Designing a minibinder for a rubrerythrin domain

The target is a rubrerythrin diiron-binding domain-containing protein from Magnetococcaceae, or possibly one domain of it. The binding site is a helical surface where acidic side chains surround an exposed methionine and leucine.

Target sequence: MNTVTAILKQALAHEAKGTAIYEKAAEITTHDDSRMLFLELAQMEDGHATQLIEQAAKSFKDINAAELKKFVDEEEGKPAPEAIVAEMADGEMRDVLNAALRFEKEAIDHYNNLLGAVESDDLKRLCQTLLKEEQGHVKQIERTLMSLDMPDEERPDL

Starting binder, 66 residues: EEEEEASEARVKRQKERLRKNIRLIEKSEGLRERLERIFDSVEVDNEEDVRELTQIIIKIYDEAQQ

All structures and outcomes here are computed, so the effects are plausible predictions that no experiment has checked. Every mutation is in the binder, and each mutant is built on and compared with the template, the best design so far.

1. In helix 3, D62 has no steady partner and Q65 only grazes target D33. What do D62F and Q65K do together?

Result: The pair is predicted to be advantageous and enters the template. F62 rests against target D33, M36 and L37, while K65 forms a salt bridge with target D33. Either the nonpolar contact or the charge pairing could be responsible.

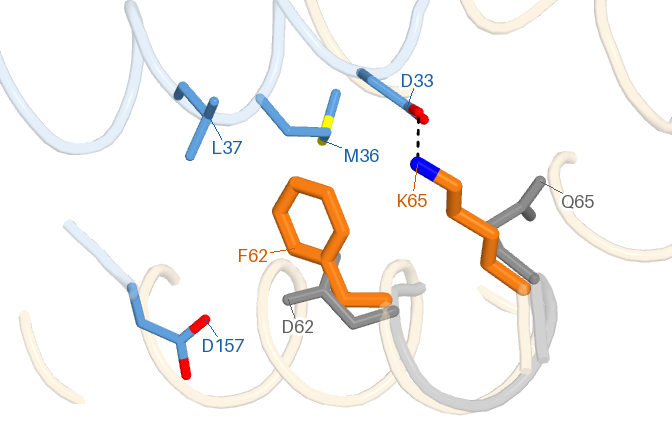
D62F and Q65K near target D33, M36 and L37, with old side chains gray, new ones orange and target residues blue. Here and below, any dashes link polar atoms that lie close in one sampled model; only those that persist from model to model count as bonds in the text.

2. E3, in helix 1, touches target A66 and makes a salt bridge with target K69. How does E3Q fare?

Result: It is predicted to be neutral, and the template keeps E3. Glutamine touches both residues without the salt bridge, suggesting that this charge pair contributes little.

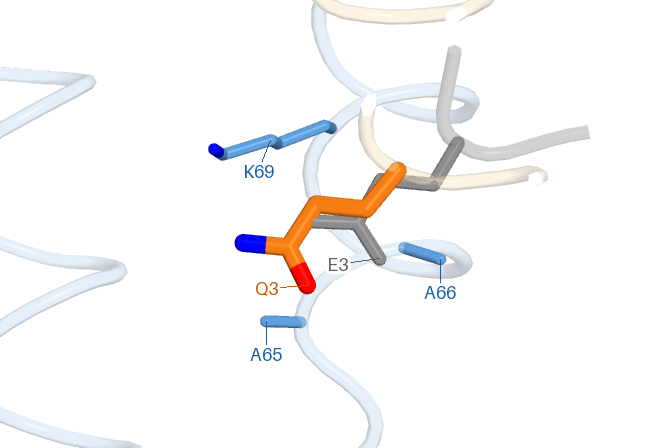
E3Q beside target A65, A66 and K69.

3. E47, in helix 3, hydrogen-bonds to target T50. What follows from E47D?

Result: The mutation is predicted to be severely damaging. D47 has no steady contact, and binder R10 loses its hydrogen bond to the backbone of target D46. Aspartate keeps the charge but, being one carbon shorter, probably lacks the reach.

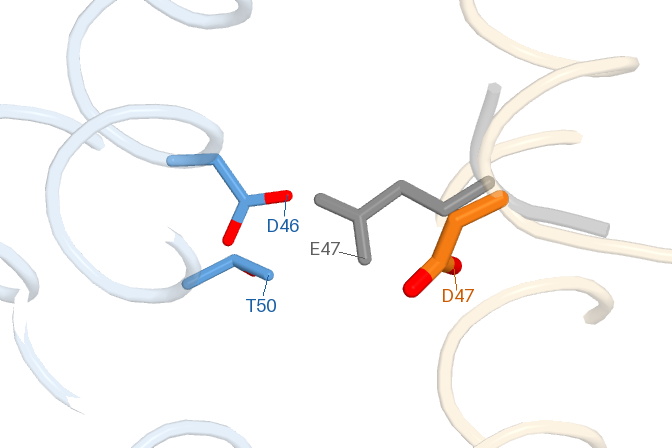
E47D with target D46 and T50.

4. The backbone of loop residue E26 hydrogen-bonds to target D32, and E47 bonds to target T50. What happens with E26K and E47Q?

Result: This mutant is expected to be a much weaker binder. K26 keeps the backbone bond, but Q47 loses target T50 and only brushes target D46. Position 47 is the likelier cause, though the pair does not isolate it.

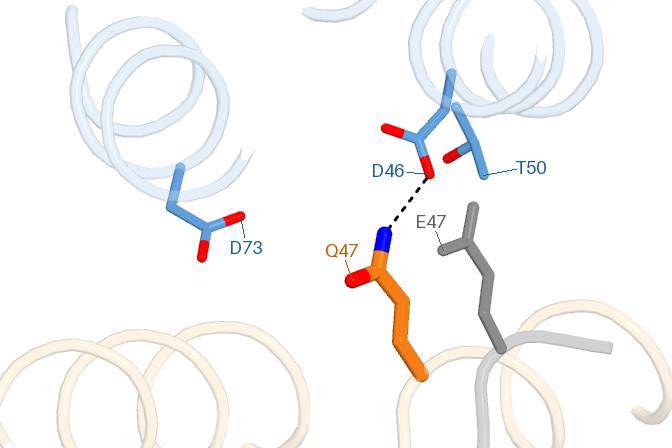
E47Q near target D46, T50 and D73.

5. In helix 1, A6 touches target K69. R10 forms salt bridges with target D46 and E76, and hydrogen bonds with target T50 and the D46 backbone. What is the effect of A6G with R10Y?

Result: The pair is predicted to be highly deleterious. G6 has no steady contact, and Y10 retains only target D46. Tyrosine cannot supply arginine's charge, and glycine may also loosen the helix.

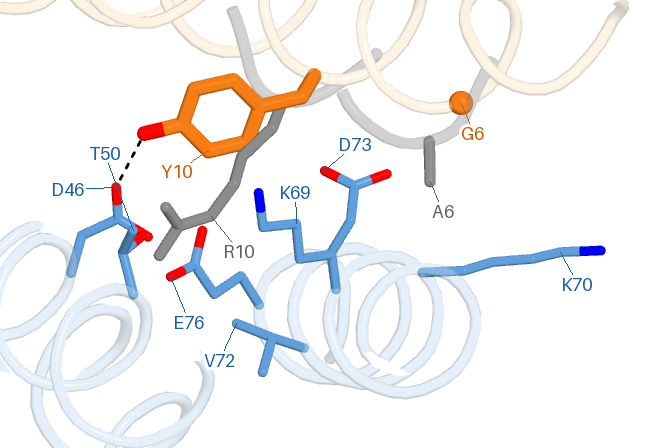
R10Y and A6G among target D46, T50, K69 and E76.

6. With R10 still linking target D46, T50 and E76, how does R10H alone compare?

Result: It is far inferior by the score. H10 hydrogen-bonds to target D46 and D73 but makes no salt bridges. This acidic patch seems to need a long, positive side chain, whereas histidine is shorter and mostly uncharged.

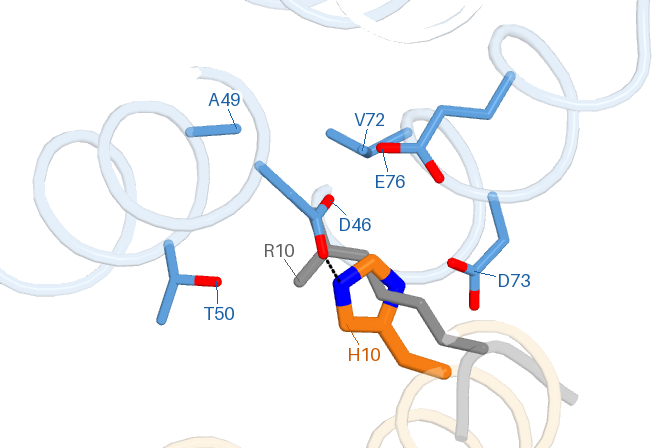
R10H facing target D46, T50, D73 and E76.

7. N21, in helix 1, lies against target R35 and L39. Loop residue K27 pairs with target D33 and bonds through its backbone to target D32. What comes of N21T and K27D?

Result: The mutant is expected to be a stronger binder and becomes the template. T21 keeps the same neighbors, while D27 has no steady contact. Threonine's methyl group may suit target L39, but the contacts do not clearly explain the gain.

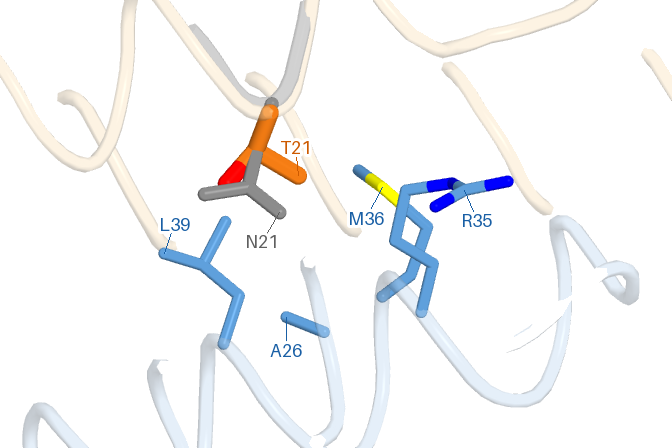
N21T beside target R35, M36 and L39.

8. In the loop, I25 rests on target D32 and M36, while E29 has no steady partner. What do I25L and E29A change?

Result: They are predicted to be tolerated, without benefit, and are not kept. L25 covers the same residues and A29 stays clear of the target, which probably explains the similar outcome.

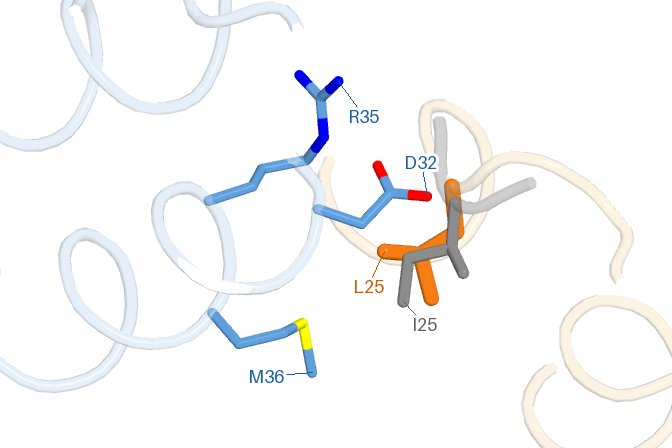
I25L with target D32, R35 and M36.

9. In helix 1, R17 forms salt bridges with target E23 and D46 and lies across target L39 and A42. L24 touches target R35. How do R17Q and L24I fare?

Result: They are predicted to be very damaging. Q17 touches only target E23, while I24 preserves the old contact. The lost salt bridges are the most plausible cause, although isoleucine may contribute.

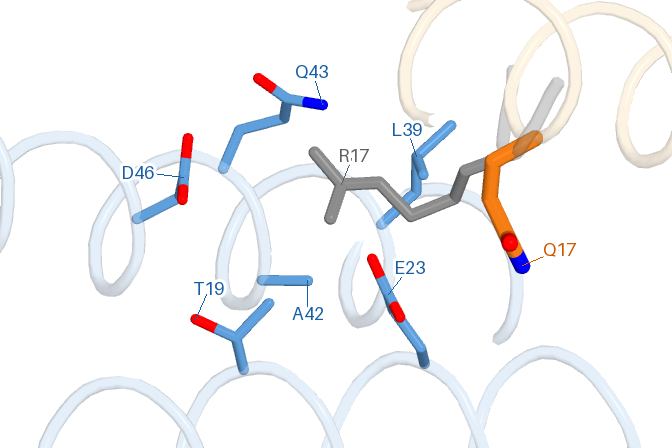
R17Q among target E23, L39, A42 and D46.

10. E47 bonds to target T50, and K65 now only skims target D33. What happens when E47D accompanies K65E?

Result: The mutant is inferior by the score. D47 loses the hydrogen bond, as it did alone, and E65 brings a negative charge near target D33. The missing bond may be enough, so any cost of repulsion is uncertain.

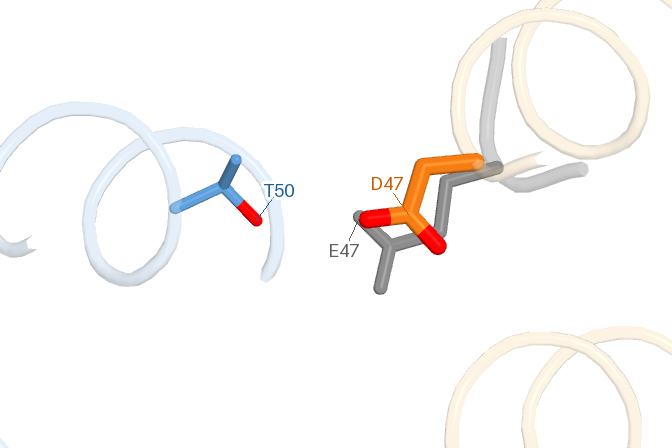
E47D next to target T50.

11. E2, at the start of helix 1, makes marginal contact with target K70. What does E2D do?

Result: It is predicted to be neutral, and the template is unchanged. D2 has no steady contact, but there was probably little to lose.

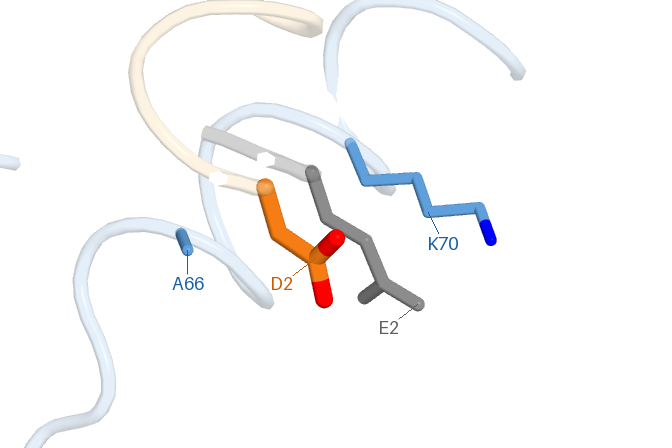
E2D near target A66 and K70.

12. In helix 1, L18 grazes target L39, while T21 sits against target R35 and L39. What follows from L18M with T21N?

Result: This mutant is expected to be a weaker binder. M18 settles against target L39 and N21 keeps both neighbors, but binder R51, T54 and Q55 lose hydrogen bonds to target Q43. Either mutation might disturb the seating of helix 3.

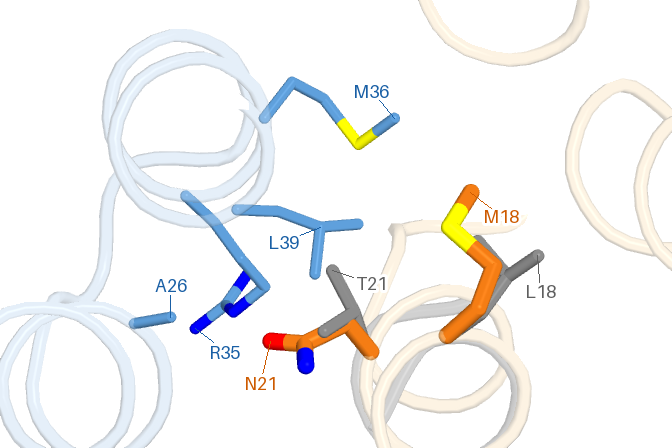
T21N and L18M with target R35, M36 and L39.

13. K20, in helix 1, has no steady contact. Y61, in helix 3, covers target D32, D33 and M36, hydrogen-bonding to that D33's side chain and backbone. How do K20D and Y61R compare?

Result: The pair is predicted to be strongly deleterious. The binder shifts on the target, with R61 keeping target M36 but pairing with target E40, and D20 scarcely reaching target L39. Losing tyrosine's ring and hydroxyl probably removes an anchor, though K20D may share the blame.

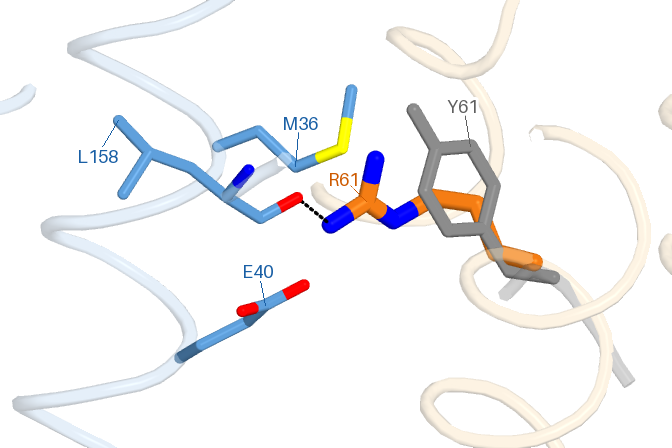
Y61R near target M36 and E40, with the old binder overlaid on the new pose.

14. I58, in helix 3, contacts target M36, L39 and E40. What is the effect of I58V?

Result: It is predicted to be beneficial and joins the template. V58 keeps target M36 and E40 but not L39, and binder R10 gains a salt bridge with target D73. The smaller side chain may let the helices settle more favorably.

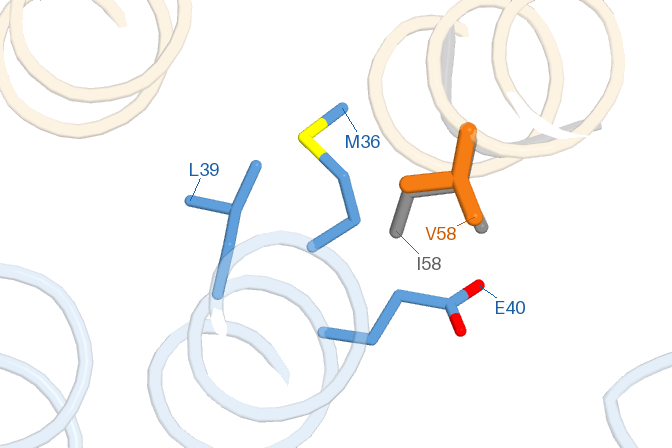
I58V against target M36, L39 and E40.

15. T21 touches target R35 and L39. T54, in helix 3, touches target L39 and hydrogen-bonds to target Q43. What do T21S and T54S do?

Result: The mutant is far inferior by the score. Both serines lose target L39, and S54 also lacks the hydrogen bond. Each mutation removes a methyl group, suggesting that nonpolar cover of this leucine matters.

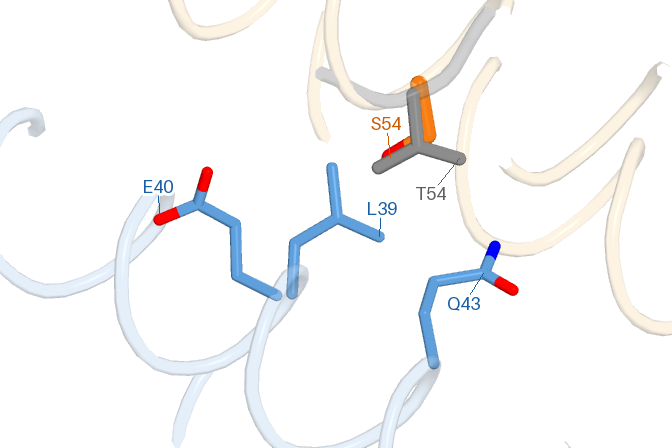
T54S beside target L39, E40 and Q43.

16. T21 and L24 both lean on target R35, and T21 also meets target L39. What comes of T21L with L24G?

Result: The pair is predicted to be damaging. L21 adds target M36, but G24 loses target R35 and binder T54 loses target L39. Crowding by leucine, or glycine's flexibility and missing side chain, could account for it.

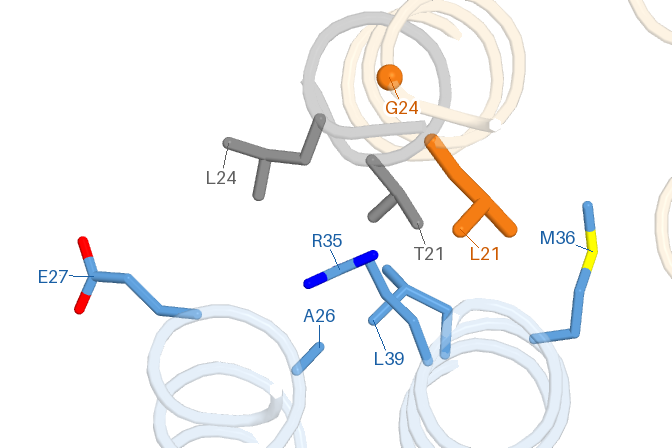
T21L and L24G near target R35, M36 and L39.

17. I25 lies on target D32 and M36, and K65 lightly touches target D33. How do I25L and K65L fare?

Result: They are predicted to be neutral and are not carried forward. Both leucines reproduce the old contacts, suggesting that this template does not need a positive charge at position 65.

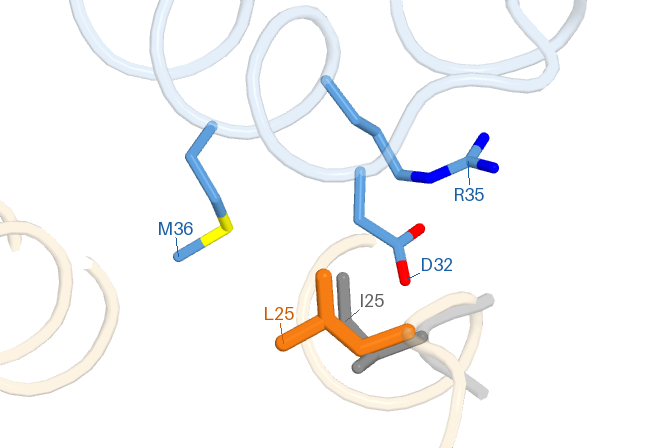
I25L alongside target D32, R35 and M36.

The best design overall is mutant 14, which carries N21T, K27D, I58V, D62F and Q65K. It is far superior to the start by the score, and its interface is predicted with confidence.

Final sequence: EEEEEASEARVKRQKERLRKTIRLIEDSEGLRERLERIFDSVEVDNEEDVRELTQIIVKIYFEAKQ

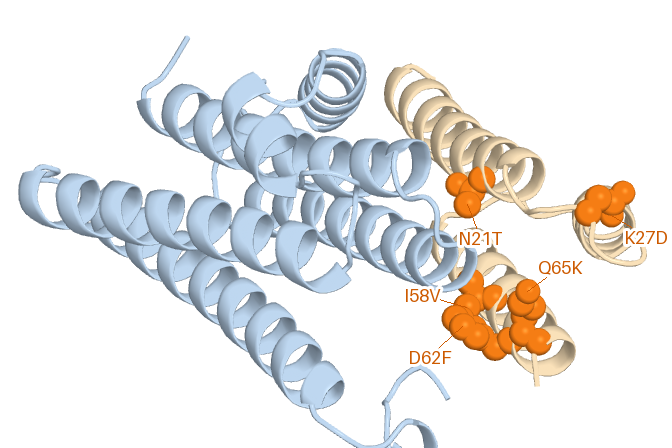
The final complex, with the target pale blue, the binder pale orange and side chains that differ from the start as orange spheres.

The predictions favor long, positive side chains on helix 1 facing the target's acids: binder R10 pairs with target D46, D73 and E76, and binder R17 with target E23, D46 and E76. On helix 3, they favor glutamate at 47 to reach target T50, and tyrosine at 61 to bond with target D33. Around target R35, M36 and L39, the preferred binder residues are threonine at 21 and 54, leucine at 24, valine at 58 and phenylalanine at 62. Among these positions, only 10, 47 and 58 were mutated alone, so the other preferences are less certain.

The predictions argue against removing either arginine's charge, shortening E47, replacing Y61 with arginine, trimming both threonines to serine, or putting glycine at helical contact positions. Binder positions 2, 3, 25 and 29 appear to accept the modest changes tried there.